The target is late competence development protein ComFB from Cyanophyceae: MEKMLVNIVEYLALGELENVLCTEHPHQQVFHDAREREALMQQILNRVPAVYMWLAADECPSRDQLNPSELELLRSVVREVVNQKLQQASFGVDPYAGSMSEAFYG

The starting antibody Fv, numbered sequentially along each chain: VH: QVQLVQSGAEVKKPGASVKVSCKAFGYGANLGLMHWVRQAPGQGLEWVGWINPYFGNTRYAQKFQGRVTMTRDTSISTAYMELSRLRSDDTAVYYCARGNPRVYFALGSWGQGTMVTVSS VL: DIQMTQSPSSVSASVGDRVTIACQASQYISKDLNWYQQRPGKAPQLLIYAADELESGVPSRFSGSGSGTDFTLTINSLQPEDFATYYCQQSDYAPATFGGGTKLEIK

Co-folded model of the target and the binder:
Amino acid sequence: MEKMLVNIVEYLALGELENVLCTEHPHQQVFHDAREREALMQQILNRVPAVYMWLAADECPSRDQLNPSELELLRSVVREVVNQKLQQASFGVDPYAGSMSEAFYG
Amino acid sequence: QVQLVQSGAEVKKPGASVKVSCKAFGYGANLGLMHWVRQAPGQGLEWVGWINPYFGNTRYAQKFQGRVTMTRDTSISTAYMELSRLRSDDTAVYYCARGNPRVYFALGSWGQGTMVTVSS
Amino acid sequence: DIQMTQSPSSVSASVGDRVTIACQASQYISKDLNWYQQRPGKAPQLLIYAADELESGVPSRFSGSGSGTDFTLTINSLQPEDFATYYCQQSDYAPATFGGGTKLEIK
């Protein structure tokens, strides 16, 4: 019975993000970029507290292992992060505020 | 490092069904989409679909809609692909392959393949 | 569906040679292109993802390049184990589609 300490939020966040991207935004090319996907995961994990469990190699984290408020927080953060990225990718430069040039950011 | 082990070869008659299994081993055994890809003898690779082992939801290539069903049992980290109303041009090696959630459709781990032969 | 065209369909080369394999997508796919190696009787193995990123454990003699519609796999200084069939695969649009393959044979 070999078990490992697993952050089940990381496991569940990967599943939630993959589901949203592949089912709701399958043709958004910004989400096909591996670096963008890693950035989304980092933003999610910065906002959702870790939940650790001892799991055997053949055990899989389940959404039922989060209480309802933990699950709702996870889902809301995933959708917020995705939606914010969609808005940035679609309207990354505000035409009215076009002075936010590369020179300002370096 | 996920290792994928598939069920053994099958010989079927036209009109029958086949169910191929794919068991995942290692850390994150149910992490990422499980894809199914087939290869007819002497031919290239053809994507059949994916299942999310965690949520159980699926996406199938249009060619297979209505004939393929993908399921899983998370308690034993096993995914299944069932193909019905078999015909001779379904003869192929069927692979399961694990996608990385951080890299869209990059299939980093593959099962050994399951030969399905459909003959009268 | 996005059609993937590989060229050449086969190539003969010697150990130590440099080989390039081309892959062309029927529409813009950014860098959403992967390369696989398949040895006879074996499952495919991922070599390159995102057009130019080496998969862990893949020798540095393999490299990928390209963006948009035109992509290249390059193998520097061929080794005996490199004689196999190579496939490109677009990962931008469902259904994911593979090229027809390029068989690399020993001369």

All structures and outcomes here are computed, with each verdict resting on a predicted interface rather than a laboratory measurement.

The first mutant is light D92Y, which replaces an acid in CDR-L3 with an aromatic ring. The starting Fv cannot be placed reliably on the target, so the aspartate has no partners we can name. Predicted binding is weaker. The mutant's placement is also uncertain, leaving no structural explanation, and the starting design remains the incumbent.

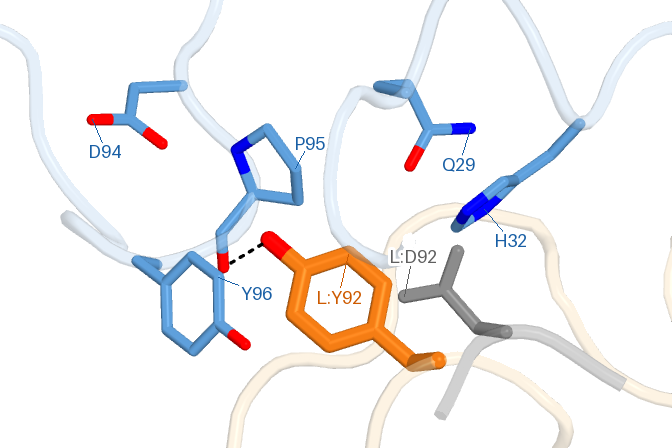
Light D92Y with target Q29, H32 and Y96, showing the old side chain in gray, the new one in orange and target residues in blue. These views use one predicted model apiece and draw its polar contacts as dashes; some don't hold up in repeat predictions, and the text doesn't count them.

Heavy N52L makes a polar position in CDR-H2 hydrophobic, again with no trustworthy contacts for the original residue. This too weakens predicted binding. The Fv still lacks a dependable pose, so the cause stays open and the asparagine is kept.

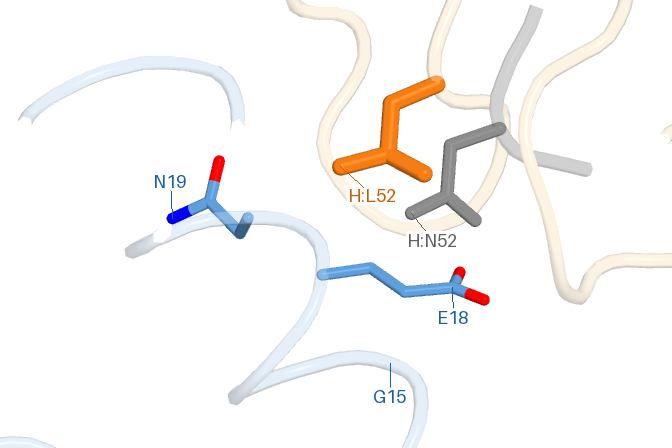
Heavy N52L with target G15, E18 and N19.

In CDR-H1, heavy Y27R exchanges a tyrosine, whose partners are likewise unknown, for a long, positively charged side chain. Predicted binding is far stronger, and this mutant becomes the incumbent. There is now a credible pose, in which the arginine lies against target M4, V6, Y11 and A57. It hydrogen-bonds to the backbone of target L55, while its own backbone pairs with that of target A57. Arginine probably suits this spot because its aliphatic stem can pack while its tip donates hydrogen bonds to exposed carbonyls.

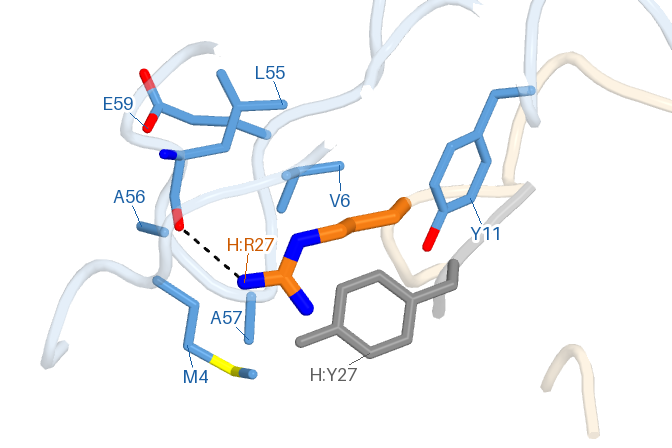
Heavy Y27R, with the previous binder superposed on the new pose, among target M4, V6, Y11, L55 and A57.

Light S30R puts an arginine into CDR-L1, where the serine hydrogen-bonds to target Q29. The mutant is predicted to bind more weakly than the incumbent and is dropped. The arginine only grazes target Q29, and the Fv shifts on the target. A short hydroxyl side chain seems to fit a spacing that the longer residue overshoots.

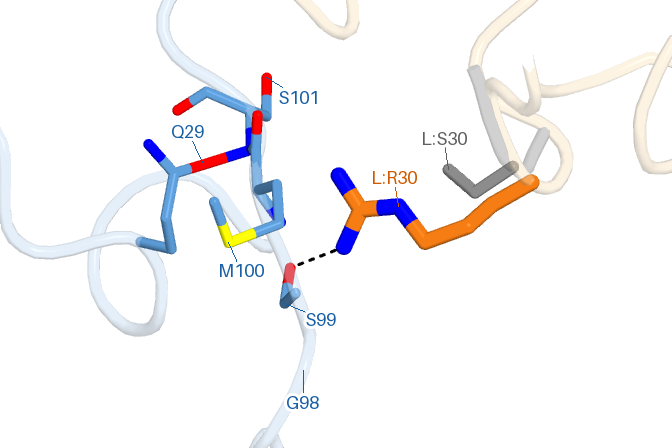
Light S30R, with the previous binder superposed on the new pose, beside target Q29 and G98 to S101.

Heavy N30I+Y104P alters two loops. In CDR-H1 the asparagine rests against target C60; in CDR-H3 the tyrosine contacts target H32 and R37 and hydrogen-bonds to the backbone of target P26. Predicted binding is much weaker, and neither substitution is kept. No reliable pose survives. Proline removes the ring and constrains the backbone, while isoleucine adds a branched hydrophobe, so either could be responsible.

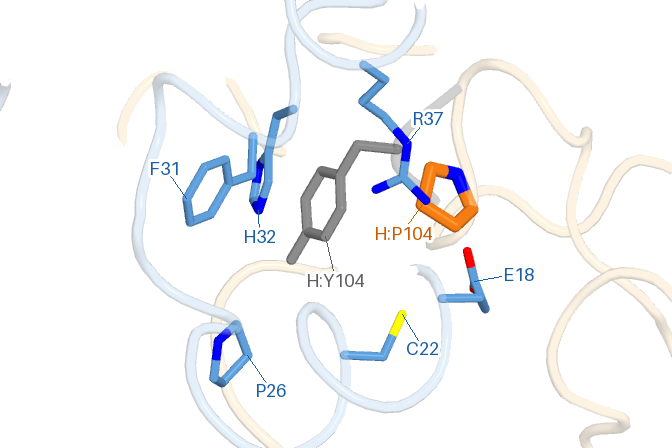
Heavy Y104P with target P26, F31, H32 and R37.

Heavy Y104F removes only the hydroxyl from that same tyrosine, the group suited to bonding with the target P26 backbone. The result is weaker predicted binding, so tyrosine stays. Phenylalanine still meets target H32 and R37, but the hydrogen bond is gone. With the packing preserved, the simplest reading is that the hydroxyl contributes in this pose.

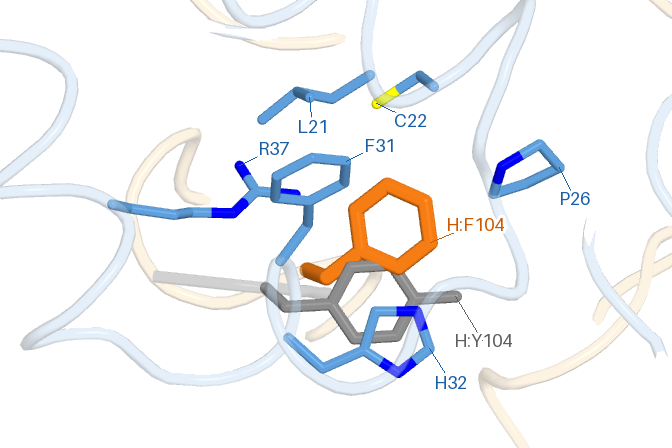
Heavy Y104F beside target P26, H32 and R37.

Heavy N52P returns to the CDR-H2 asparagine, which in the incumbent just brushes target N19. Predicted binding weakens, and the mutant is set aside. The proline contacts target T23, and heavy P53 and the heavy F55 backbone gain interactions with target N19. However, heavy L33 leaves target E18, and heavy R27 loses its packing with target A57 and moves a hydrogen bond from the backbone of target L55 to that of A56. Two consecutive prolines may reshape the loop at a cost the new contacts do not repay.

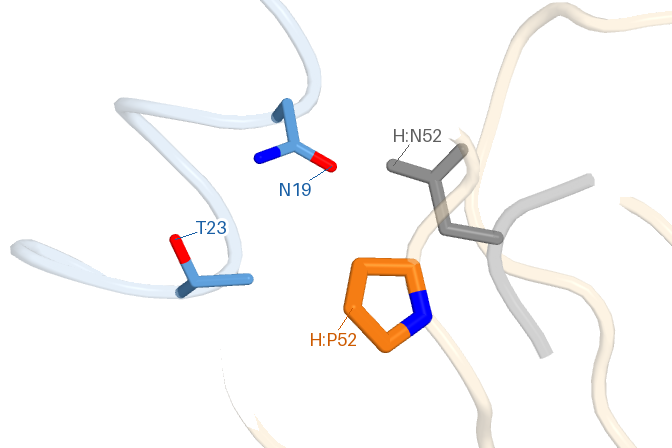
Heavy N52P with target N19 and T23.

Heavy L31G+F55L changes a CDR-H1 leucine that touches target Y11 and a CDR-H2 phenylalanine that lies across target E16, N19 and R63. Binding is predicted to be far weaker, and the incumbent stands. The Fv can no longer be placed with confidence. Both substitutions remove hydrophobic surface, and glycine may also loosen its loop, but their shares of the loss cannot be separated.

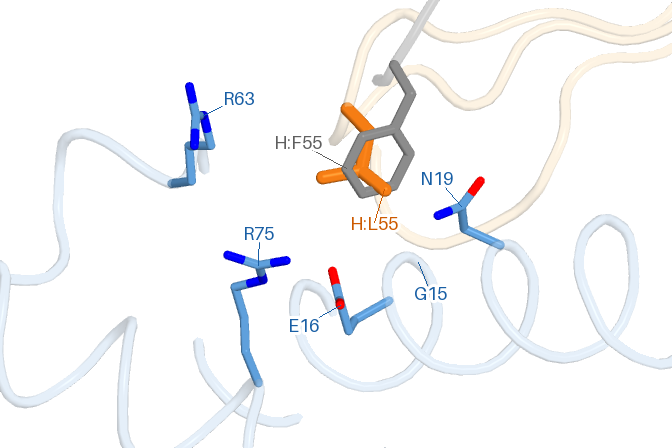
Heavy F55L with target E16, N19, R63 and R75.

Heavy L31F puts an aromatic ring in place of the leucine, whose packing partner is target Y11. Here predicted binding is stronger, and the substitution joins heavy Y27R in the incumbent. The phenylalanine keeps target Y11 and also reaches L12, G15, C60 and P61. Elsewhere, heavy R27 gains a hydrogen bond to the target A56 backbone, and heavy F55 picks up target R75. The ring appears to fill a space between the target's helix and loop that leucine leaves partly empty.

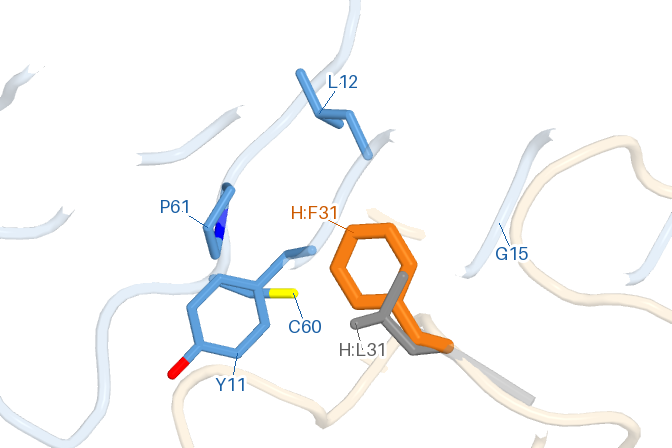
Heavy L31F among target Y11, L12, G15, C60 and P61.

Next is heavy G28F+R102K. The CDR-H1 glycine makes only glancing contact with target Y11 and C60, while the CDR-H3 arginine leans on target L14 and forms a salt bridge with target E38. Predicted binding strengthens, and both substitutions pass into the incumbent. The phenylalanine packs against target Y11; the lysine retains target L14 but not the salt bridge. Heavy R27 also rearranges, giving up target M4, V6 and the L55 backbone bond in exchange for packing with target L55 and hydrogen bonds to Y11 and the E59 backbone. Better enclosure of target Y11 is a plausible cause, although neither substitution is tested alone.

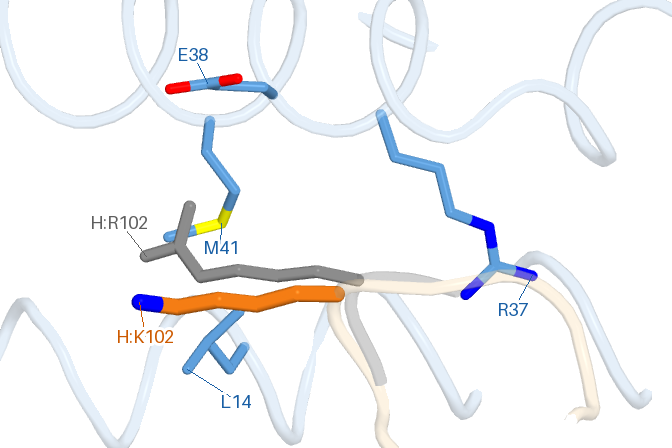
Heavy R102K with target L14, R37, E38 and M41.

Heavy Y54V+Y104T replaces two tyrosines with small, branched residues. The one in CDR-H2 covers target G15, E16 and R63 and hydrogen-bonds to E16; the one in CDR-H3 now contacts just target H32. This pair gives weaker predicted binding and is discarded. Valine retains only target R63, and threonine scarcely reaches target H32. Heavy F28 gains target L14, while the heavy G32 backbone loses its hydrogen bond to target E18. The shorter side chains probably cannot span the gaps the rings bridge, though which matters more is unresolved.

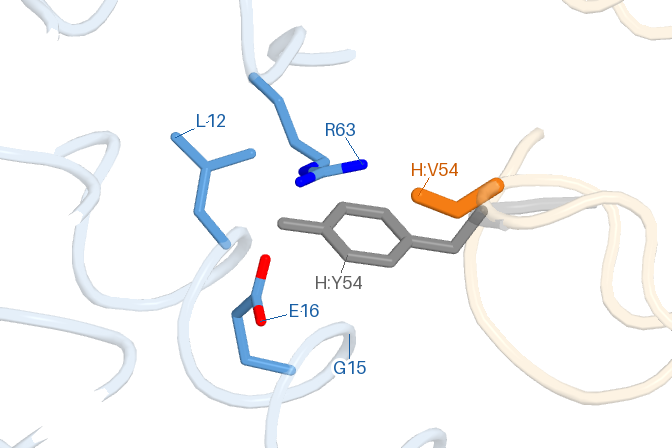
Heavy Y54V with target L12, G15, E16 and R63.

Heavy F28D + light D32S involves both chains. The phenylalanine sits against target Y11, and the CDR-L1 aspartate both touches and hydrogen-bonds to target H32. Predicted binding comes out weaker, leaving the incumbent in place. Heavy D28 still contacts target Y11, but light S32 hardly meets target H32. Heavy R27 regains target V6 while losing its bonds to Y11 and the E59 backbone, and heavy G32 loses its bond to target E18. An acid beside heavy R27 may disturb that arginine, or serine may be too short for the target histidine, or both.

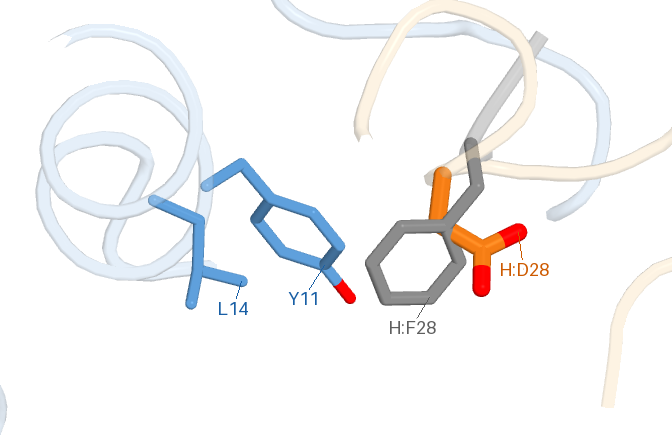
Heavy F28D beside target Y11 and L14.

Heavy V103R adds a positive charge to CDR-H3, at a valine that only skims target A34. Predicted binding is essentially unchanged, and the incumbent keeps its valine. The arginine has equally little contact with target A34, suggesting a peripheral position with room to spare. Light Y28 gains contact with target Q29. The bond from heavy G32 to target E18 disappears here too, so its loss alone need not weaken predicted binding.

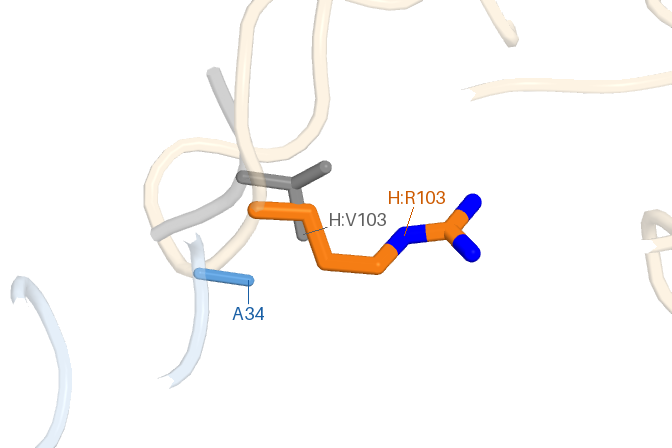
Heavy V103R with target A34.

Heavy A29I enlarges a CDR-H1 alanine that has marginal contact with target C60. Far weaker binding is predicted, and the alanine stays. With no dependable pose, there are no new contacts to inspect. A bulky, beta-branched residue may distort the loop that presents heavy R27, F28 and F31. A residue can evidently matter even when it makes little contact with the target.

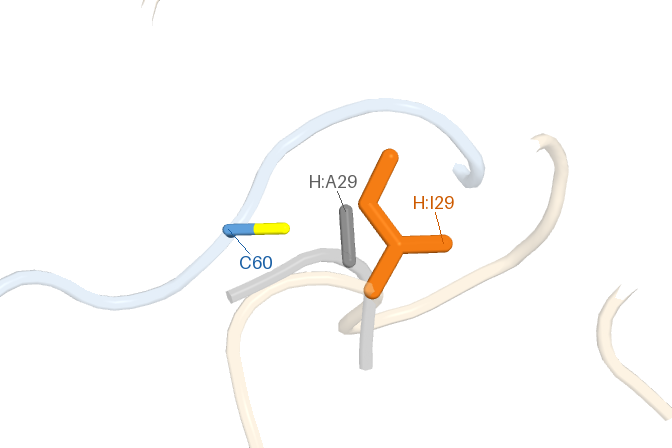
Heavy A29I with target C60.

Heavy N30D + light D32I changes the asparagine resting on target C60 and the aspartate hydrogen-bonded to target H32. Together they weaken predicted binding, and neither is carried forward. Both new residues pack against the same partners, but isoleucine cannot make the hydrogen bond. That would fit the earlier mutant containing light D32S, though both are doubles, and the new charge at heavy position 30 may carry its own cost.

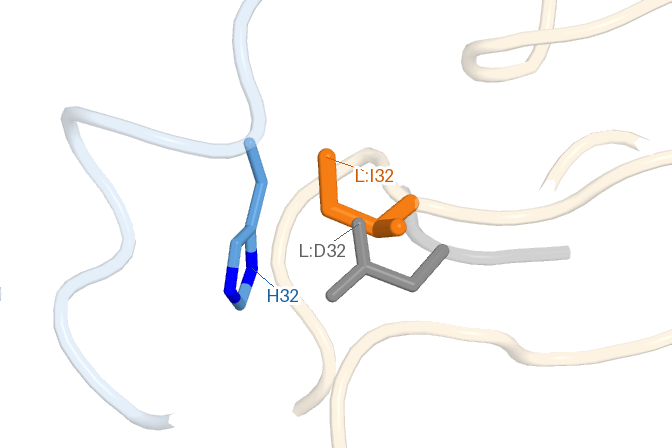
Light D32I with target H32.

Heavy N30L, on its own, swaps the amide beside target C60 for a hydrophobe of similar size. Predicted binding is far weaker, so the asparagine is retained. Leucine still contacts target C60, while heavy Y54 gains target L12 and heavy R27 loses its packing with target L55. These small changes do not explain so large a loss. The amide may help set the conformation of CDR-H1.

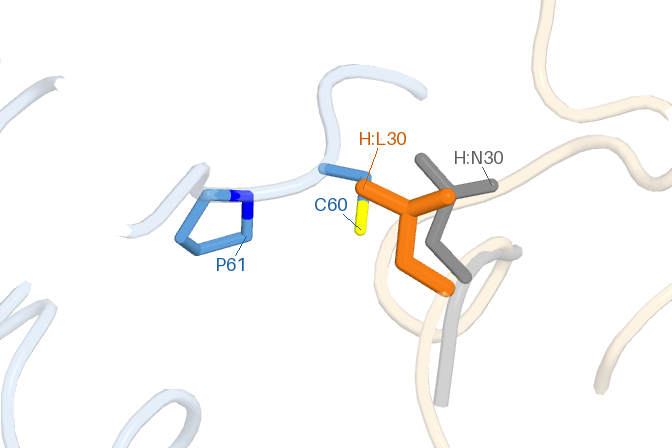
Heavy N30L beside target C60 and P61.

Heavy N30W puts a large indole in place of the same asparagine against target C60. Again the mutant is predicted to bind much more weakly, and the incumbent holds. Tryptophan makes only slight contact with the cysteine. Heavy F28 gains target L14, but hydrogen bonds are lost from heavy R27, G32 and N57 to target Y11, E18 and N19, respectively. Bulk may unsettle the interface, yet the leucine result suggests more than size is involved. A specific preference for asparagine would fit every substitution tried here.

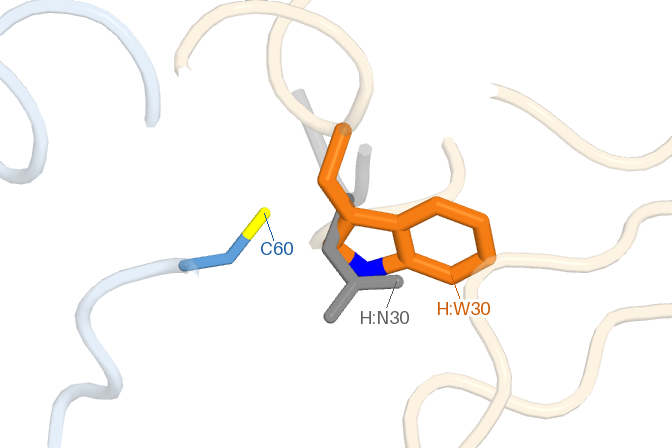
Heavy N30W with target C60.

The best design overall is heavy Y27R+G28F+L31F+R102K, with a confidently modelled interface and far stronger predicted binding than the start: VH: QVQLVQSGAEVKKPGASVKVSCKAFGRFANFGLMHWVRQAPGQGLEWVGWINPYFGNTRYAQKFQGRVTMTRDTSISTAYMELSRLRSDDTAVYYCARGNPKVYFALGSWGQGTMVTVSS VL: DIQMTQSPSSVSASVGDRVTIACQASQYISKDLNWYQQRPGKAPQLLIYAADELESGVPSRFSGSGSGTDFTLTINSLQPEDFATYYCQQSDYAPATFGGGTKLEIK

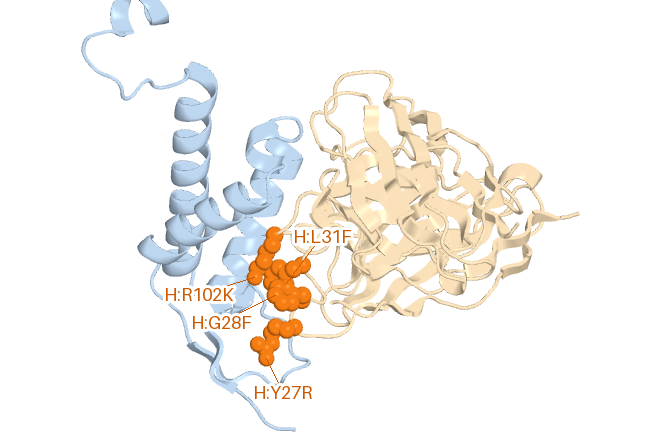
The whole final complex, with the target in pale blue, the binder in pale orange and side chains that differ from the start as orange spheres.

Against ComFB, the predictions favor a CDR-H1 fitted around target Y11 and the target segment from L55 to P61. The clearest gains come from arginine at heavy 27, which combines packing with hydrogen bonds to the target backbone, and phenylalanine at heavy 31, which bridges helix and loop. Heavy F28 and K102 are favored as a pair. Within CDR-H1, heavy 29 is best left as alanine and heavy 30 as asparagine.

Around that core, the predictions favor keeping aromatic heavy Y54 and F55 against target E16, N19 and R63, and heavy Y104 and hydrogen-bonding light D32 against target H32, although much of this evidence comes from double mutants. The modelled interface also includes heavy L33 and W50 on target C22, heavy N57 bonded to target N19, light D92 bonded to target H27, and light Y93 and the heavy P101 backbone bonded to target R37.

They disfavor large hydrophobes at heavy 29 or 30, leucine or proline at heavy 52, arginine at light 30 and, at least in the starting design, tyrosine at light 92. They also argue against trimming the interface rings or removing the heavy Y104 hydroxyl. Extra bulk is favored where it finds target surface to cover, with the small residues that may shape the loops left in place.